Scientist: The binder covers a patch of a bacterial OsmC-like protein made of two helices and an exposed strand beside them. These are the sequences.

Target: MPELQEEVTVHLINDKVRFTGVSGANPDQPVTFDYKPPLGDGQGYNGLELLLMSFSGCSATAIVYLLRKMRKTVSGLEVQAKGIRREEPPIKLEKIFIKFILNSKDTKDTDIQRAIQLAEQAACPVWQMIKNNVEVVTEYEILS

Starting binder: RKKQIMYRRNSDGGDYEVVEYYEEDDEDKKEMIKLLKKLLKDDDDDDDPEFRANLQALLDKKLSQ

Here is the predicted structure of the unmutated complex.
């Protein structure tokens, strides 16, 4: 495998803790970070939200790829994720609920179940990074 | 053993079907190997080399166990 790397730059842009995040590969697609009041102003994603978006996007991409490799029609996919934090320090995520809402006329339950299994086991690198640290509870729904 | 629990939501939004997904036993391993071989057999130009590499590594791991 050739060496693969991901690069981003994060810049503080106000007197508090708002940042602009810039992708090295896609610099025209910036993301705004901000922390909750009173340290920030809540005018952007916080770090845990971006973690959830990273997981949702990576797993969604893997699932679409896998279903299409299984020759299924994917006409839409929505991912909803919710992170539950510990009540005691360190107040990190302890559980993530992730729900895949698939639009597909020809995907059966076993197809999406296998795609989710493969995403978790191999095809989603973000899932590989979190699965031994955060409990993941998966839900799916198939809409025709 | 850790379990990955999946839920299927009915389209009316009222009921859930619990789909329990257990970590691999011998029959699940056989079915996954069969699926991986099928997915990797299709070598077209549109395929993504990173996804293929990750699936191949998983297949190799399961065959060596």
């Amino acid at each position: 495998m050739p060496e693969l790397q991901e690069e981003v730059t994060v810049h503080l842009i106000n007197d508090k803790v708002r940042f602009t995040g810039v992708s090295g590969a896609n610099p025209d697609q910036p993301v705004t970070f901000d922390y909750k009041p009173p340290l920030g102003d809540g005018q952007g994603y916080n770090g845990l939200e971006l973690l959830l978006m990273s997981f949702s996007g990576c797993s969604a991409t893997a699932i679409v790829y896998l279903l299409r490799k299984m020759r299924k029609t994917v006409s839409g996919l929505e991912v909803q994720a919710k992170g539950i934090r510990r009540e005691e320090p360190p107040i990190k995520l302890e559980k993530i609920f992730i729900k895949f809402i698939l639009n597909s006329k020809d995907t059966k339950d076993t197809d999406i179940q296998r795609a989710i299994q493969l995403a978790e086991q191999a095809a989603c690198p973000v899932w590989q990074m979190i699965k031994n640290n955060v409990e993941v509870v998966t839900e799916y729904e198939i809409l025709s | 053993r850790k379990k990955q629990i999946m839920y299927r939501r009915n389209s009316d939004g009222g009921d859930y079907e619990v789909v329990e997904y257990y970590e691999e036993d011998d029959e699940d391993k056989k079915e996954m190997i069969k699926l991986l071989k099928k997915l990797l057999k299709d070598d077209d130009d549109d395929d993504d080399p990173e996804f293929r590499a990750n699936l191949q590594a998983l297949l190799d791991k399961k065959l060596s166990q």

Colleague: The binder's first strand pairs with the target's strand at T138 and Y140, while its helices lie over the target's Y65, K69, M70 and L118. All structures, and all verdicts on whether binding rises, falls or holds, are computed rather than measured.

Scientist: What would you expect from Y16K with L39S in the binder?

Colleague: Expect much weaker binding, with no reliable placement on the target. Y16, on the second strand, has no steady contact, but L39, in the first helix, rests against the target's K69 and M70. Small, polar serine probably leaves that surface uncovered, though either substitution could be responsible.

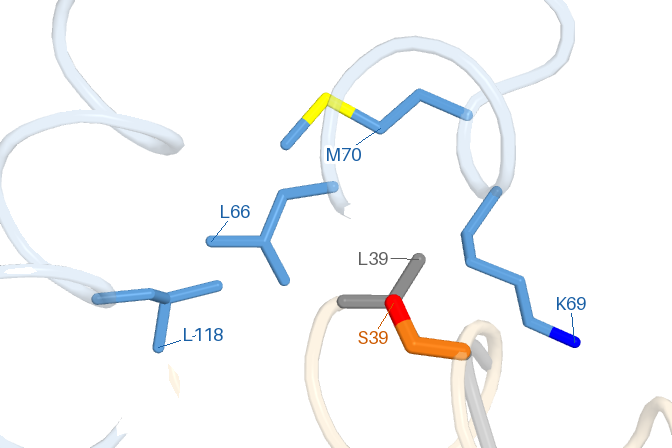
L39S near the target's K69 and M70, with the old side chain gray, the new one orange and target residues blue. Throughout, dashed lines are the polar contacts of just the one model drawn; the description keeps to bonds found in a majority of the models.

Scientist: Rank M6I with Y7R against the current lead, still the starting design.

Colleague: They look equivalent in the predictions. Isoleucine keeps methionine's packing on the target's I116 and Y140 but loses Q113 and T138. Arginine gives up the target's V137 yet retains the backbone hydrogen bonds to T138 and Y140, which need no particular side chain.

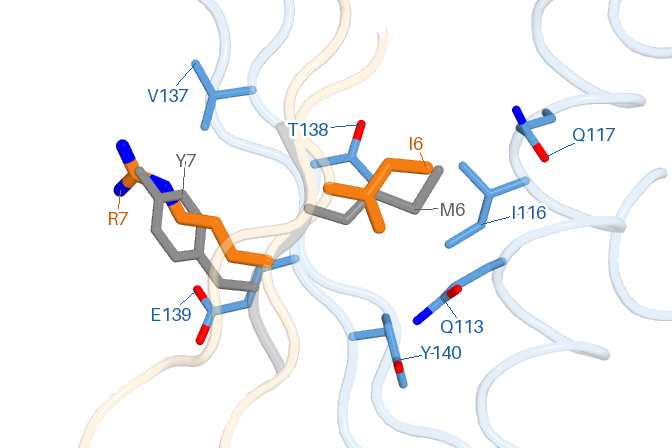
M6I and Y7R beside the target's I116 and V137 to Y140.

Scientist: Does R9T with E50L improve binding?

Colleague: No, it's predicted to be roughly neutral. On the first strand, threonine replaces a positive charge near the target's K99 with a hydrogen bond to it, but loses packing on E141. L50, in the second helix, picks up the target's P2. The gains and losses may cancel.

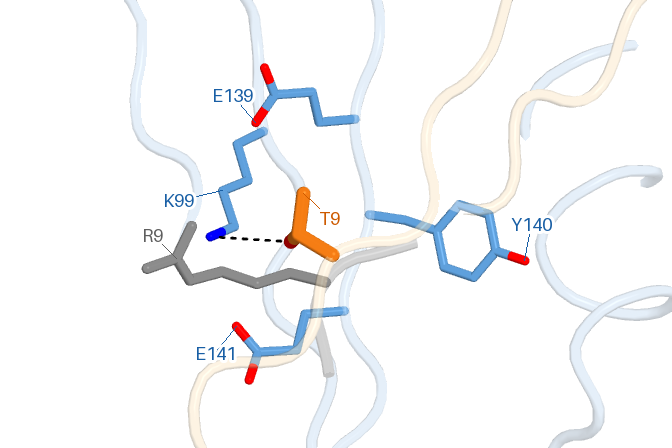
R9T near the target's K99, Y140 and E141.

Scientist: Is the R8F, F51Y mutant going to bind worse?

Colleague: No, about equally in the model. Phenylalanine loses arginine's salt bridge to the target's D109. In the second helix, tyrosine keeps F51's packing on the target's T61, A62, Y65 and A123, and adds a hydrogen bond to the A62 backbone, which may compensate.

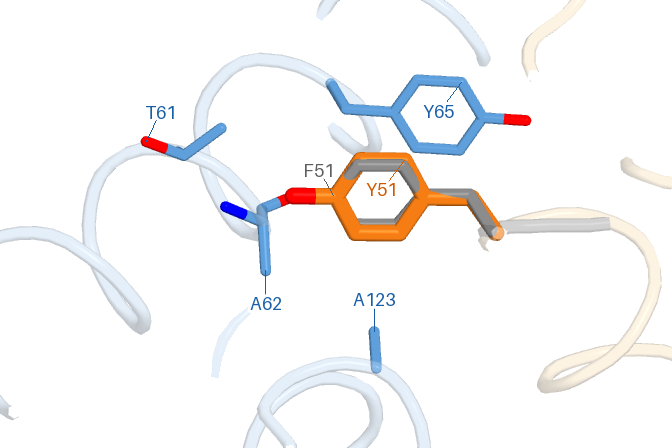
F51Y among the target's T61, A62, Y65 and A123.

Scientist: Tell me whether E31K with N54Q leaves binding better or worse.

Colleague: Neither; computed binding looks about equal. K31, in the first helix, brings a like charge near the target's R114. In the second helix, the longer glutamine packs on the target's A122 and A123, where asparagine only grazes A122. The starting design remains the current lead.

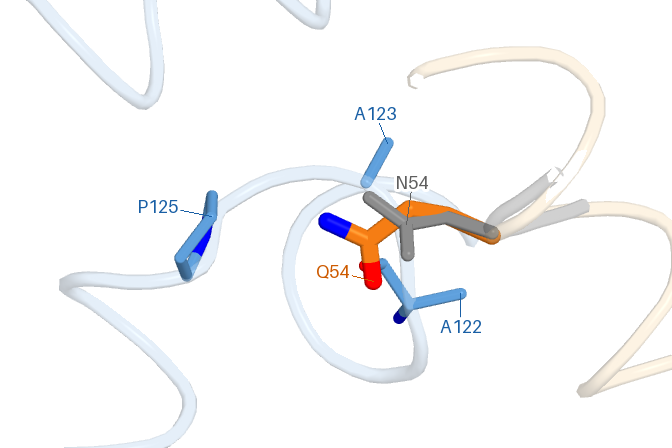
N54Q beside the target's A122 and A123.

Scientist: I'd welcome your opinion on whether D28Y with D46F pushes affinity up or down.

Colleague: Up, by prediction, so this becomes the current lead. D28, in the first helix, merely brushes the target's R114, whereas tyrosine packs on Q117 and hydrogen-bonds to Q117 and Q121. In the loop between the binder's helices, F46 gains packing on the target's R68 and K69, whose long side chains suit an aromatic ring. The pose also shifts: the binder's I5 now meets the target's I116 and Q117, and its K3 forms a salt bridge with E120. The credit can't be divided here.

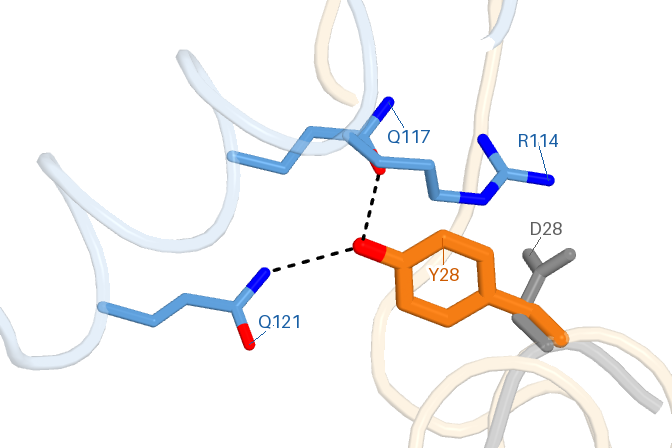
D28Y near the target's R114, Q117 and Q121.

Scientist: What would you expect from adding L35F and D47M?

Colleague: Likely weaker binding. In the first helix, phenylalanine meets the same target residues as leucine: M70, R114 and L118. In the loop, methionine packs on the target's Y65 but loses aspartate's hydrogen bond to it and the salt bridge to K69. The binder's L39 also leaves K69, so a looser hold on that lysine is a plausible cause.

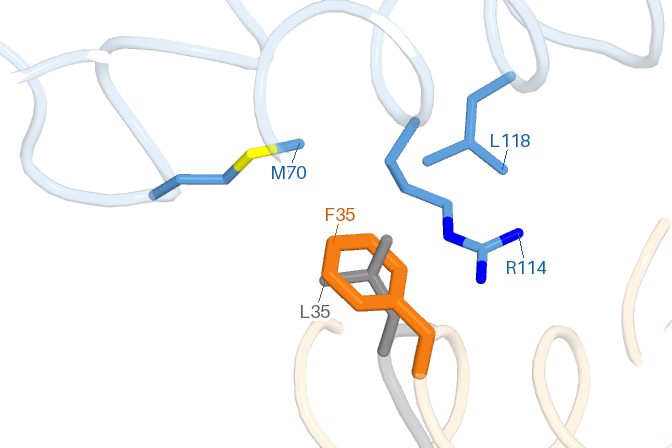
L35F against the target's M70, R114 and L118.

Scientist: Which binds more strongly, Y21S with Y28T or the current lead?

Colleague: The current lead, according to the predictions. Y21, on the second strand, and Y28 both lie against the target's Q117, and neither small replacement keeps a steady contact. A hydroxyl apparently isn't enough without the ring's reach.

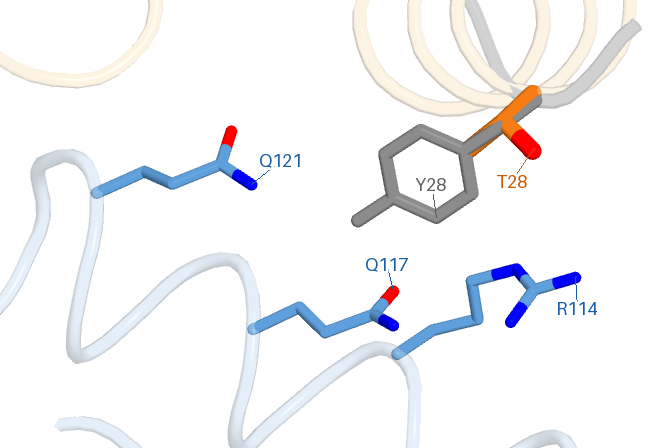
Y28T near the target's Q117 and Q121.

Scientist: Does M6I with D47E improve binding?

Colleague: No, modelled binding gets worse. Glutamate keeps the salt bridge to the target's K69 but loses the hydrogen bond to Y65, perhaps because it is too long. The first strand also slips: I6 faces the target's I116 and Y140, and Y7 takes over its backbone pairing with T138. Since M6I appears in an earlier neutral mutant, I lean toward D47E as the cause.

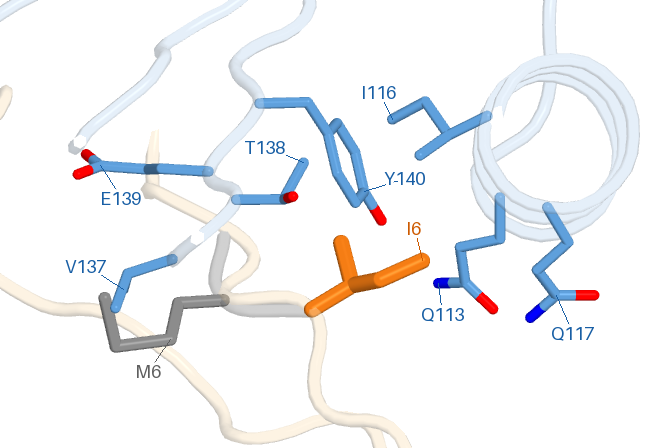
M6I near the target's I116, T138 and Y140.

Scientist: Is Q4L with M32L going to bind worse?

Colleague: Yes, it's predicted to. L4, on the first strand, gains packing on the target's Q117, and L32, in the first helix, meets L118 as methionine does. The binder's K3 loses the target's E120, and its I5 loses I116 and Q117, but the contacts don't clearly explain the drop.

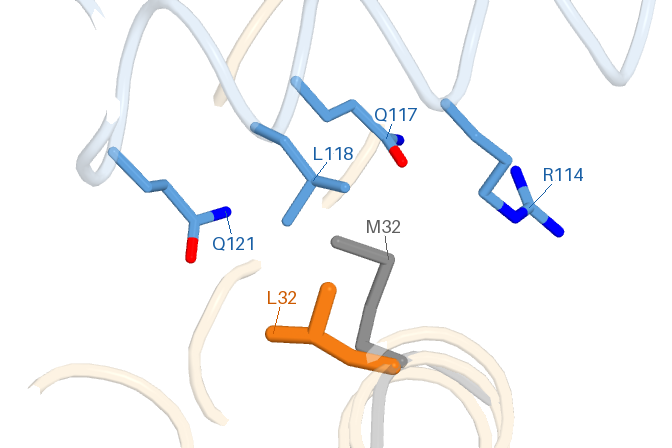
M32L near the target's Q117 and L118.

Scientist: Tell me whether Y21Q with D48Y is better or worse than the current lead.

Colleague: Far worse in the model, which finds no dependable pose. Y21Q removes a ring from the target's Q117, while D48Y puts a bulky one into the loop, where aspartate only skims the target's Y65. Either could be disruptive.

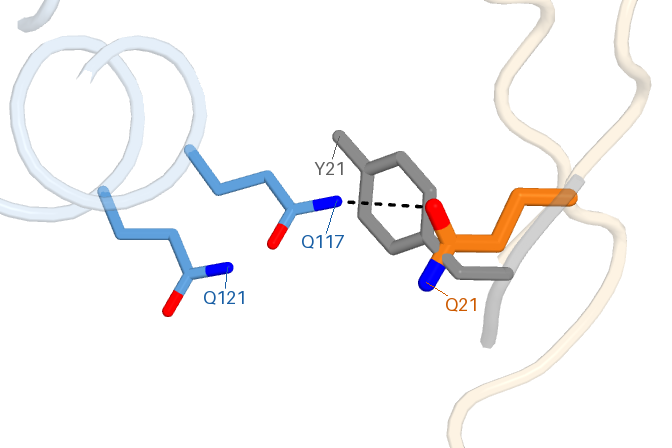
Y21Q near the target's Q117 and Q121.

Scientist: In your opinion, does I5L with M6I push affinity up or down?

Colleague: Neither direction, the predictions suggest. Like isoleucine, L5 packs on the target's Q113, I116 and Y140, trading Q117 for T138. I6 preserves the backbone pairing with the target's T138 and Y140. Similar hydrophobic side chains seem interchangeable here, and the current lead stays.

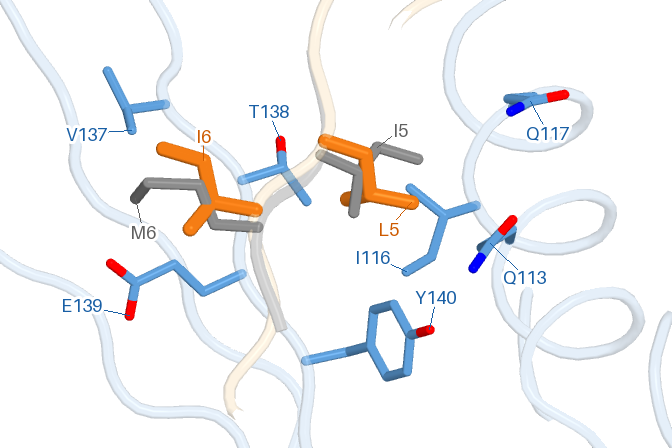
I5L and M6I beside the target's Q113, I116, T138 and Y140.

Scientist: What would you expect from Y28L with D42W?

Colleague: Weaker binding, probably. Leucine can't form tyrosine's hydrogen bonds to the target's Q117 and Q121, and hardly reaches the surface. In the loop, tryptophan keeps the backbone hydrogen bond to the target's K69 but swaps a salt bridge with R71 for packing. Both substitutions give up polar interactions.

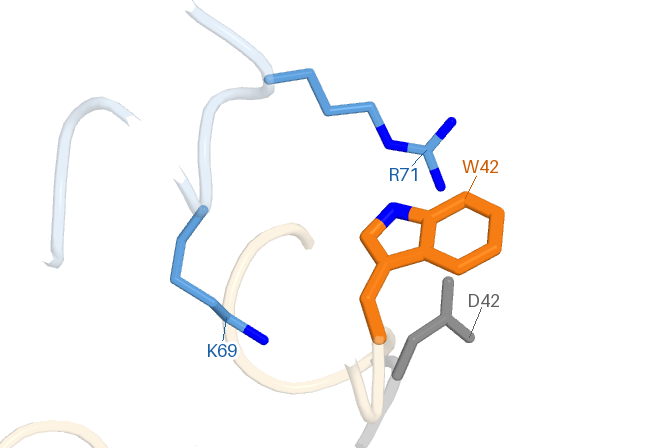
D42W beside the target's K69 and R71.

Scientist: Rank Y28G alone against the current lead.

Colleague: The current lead is predicted to bind more strongly. Glycine loses tyrosine's packing on the target's Q117 and its hydrogen bonds to Q117 and Q121. This substitution isolates the position, so Y28 does appear to matter, though glycine may also loosen the helix.

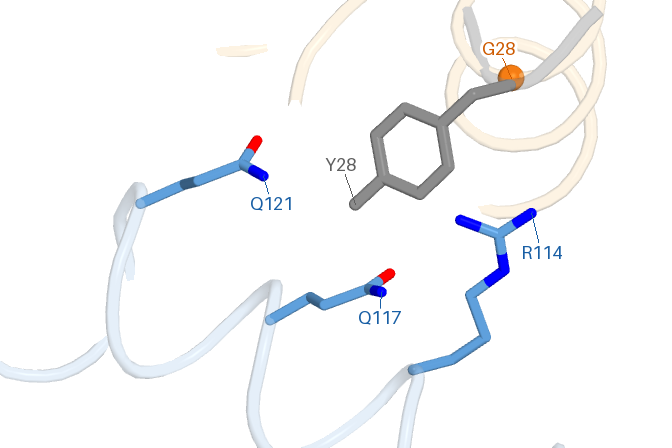
Y28G near the target's Q117 and Q121.

Scientist: Does S11R improve binding?

Colleague: Yes, in the model, and it becomes the current lead. Serine, in the loop after the first strand, has no steady contact, whereas the much longer arginine hydrogen-bonds to the target's terminal S144. The strand also resettles, with the binder's M6 replacing I5 against the target's I116 and Q117, so the new bond may be only part of the reason.

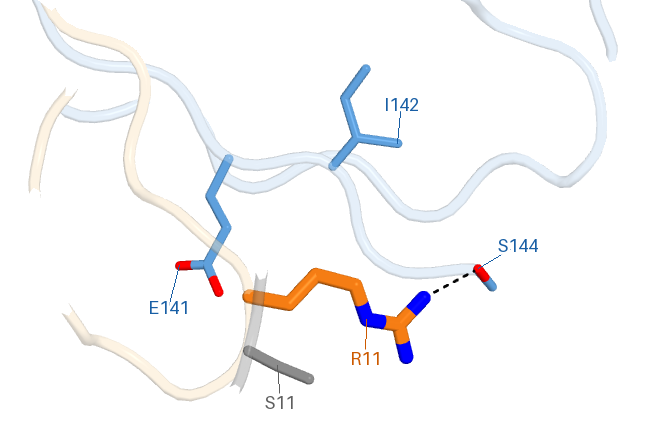
S11R near the target's E141, I142 and S144.

Scientist: Is the R8K, D48L mutant going to bind worse?

Colleague: Yes, far worse by prediction, with no trustworthy pose. R8 forms a salt bridge with the target's D109, which lysine could in principle keep. D48 scarcely meets the target, but this is another steep drop when a larger, uncharged residue replaces it. The aspartate may support the binder's own loop.

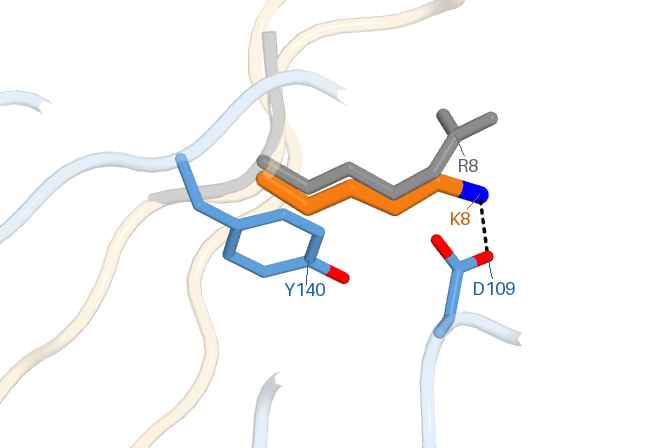
R8K beside the target's D109 and Y140.

Scientist: Tell me whether M6Y with R11Y leaves binding better or worse.

Colleague: Worse, as computed. Methionine nestles among the target's Q113, I116, Q117, T138 and Y140. Tyrosine instead lies over V137 and E139, perhaps too bulky for that groove, and the binder's R9 loses its backbone bond to the target's Y140. Y11 also gives up the hydrogen bond to the target's S144.

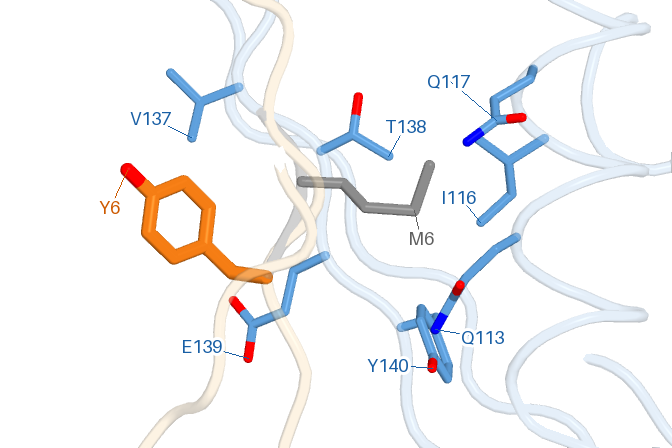
M6Y near the target's I116 and V137 to Y140.

Scientist: Would you say E23N with Y28Q pushes affinity up or down?

Colleague: Sharply down, in the predictions. Asparagine, in the loop after the second strand, removes a like charge near the target's E120 but also loses packing on Q121. Q28 makes no steady contact despite its capacity for hydrogen bonding. Both positions thus let go of the target's Q121, which may explain the size of the fall.

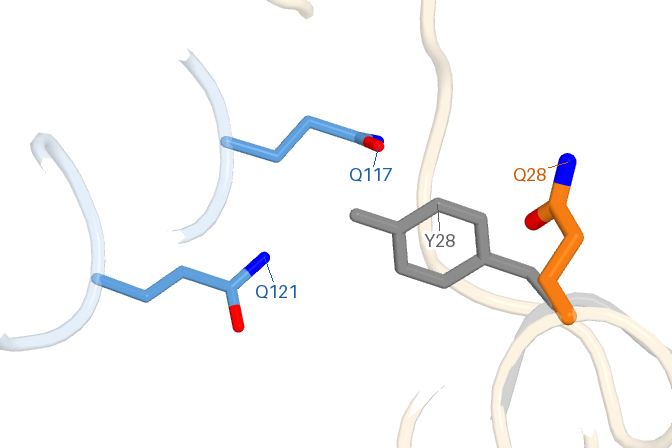
Y28Q near the target's Q117 and Q121.

Scientist: What would you expect from Q4K with R8K?

Colleague: Expect stronger binding, probably, and this becomes the current lead. K8 keeps arginine's salt bridge to the target's D109 and its packing on Y140, which points to D48L as the earlier problem. Q4 has no steady contact, and K4 only just reaches the target's E120. Opposite charges may help there, but the contacts don't really explain the gain.

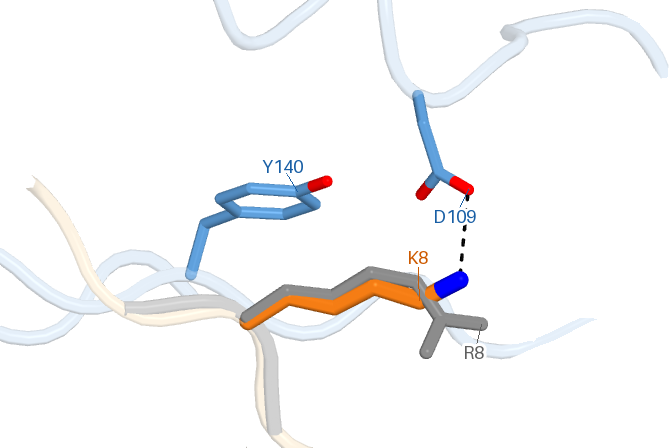
R8K next to the target's D109 and Y140.

Scientist: Which design comes out best overall?

Colleague: That one, carrying Q4K, R8K, S11R, D28Y and D46F. It is predicted to bind far better than the start, with a confidently modelled interface, although R11's bond to the target's S144 no longer appears.

Final binder: RKKKIMYKRNRDGGDYEVVEYYEEDDEYKKEMIKLLKKLLKDDDDFDDPEFRANLQALLDKKLSQ

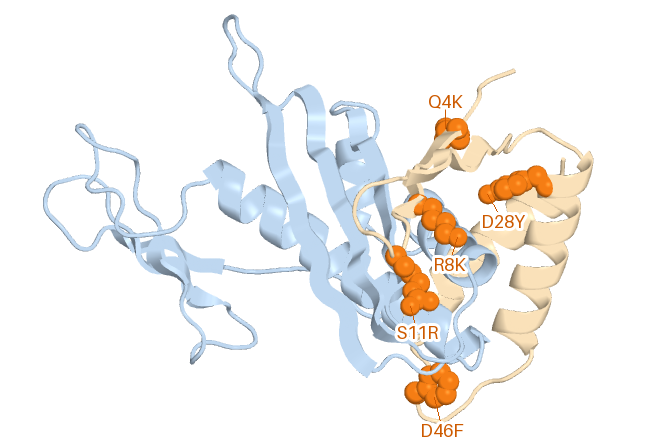
The final complex, with the target pale blue, the binder pale orange and side chains that differ from the start as orange spheres.

Scientist: So what does this target want from a binder?

Colleague: The predictions favor a strand paired with the target's T138 and Y140, with methionine or a similar aliphatic side chain facing I116, and a positive residue at binder position 8 for the target's D109. They favor tyrosine at binder position 28, bonding to the target's Q117 and Q121, with Y21 alongside. The binder's hydrophobic M32, L35, L36 and L39 cover the target's M70 and L118, and an aromatic ring at position 51 sits against the target's Y65. Around the target's R68, K69 and R71, they favor the binder's F46 and its aspartates at 42 and 47.

Replacing Y28 is the clearest thing to avoid. On evidence from paired substitutions, the predictions also discourage shrinking the binder's Y21 or L39, putting tyrosine at position 6, altering D47, or placing a large hydrophobic residue at 48.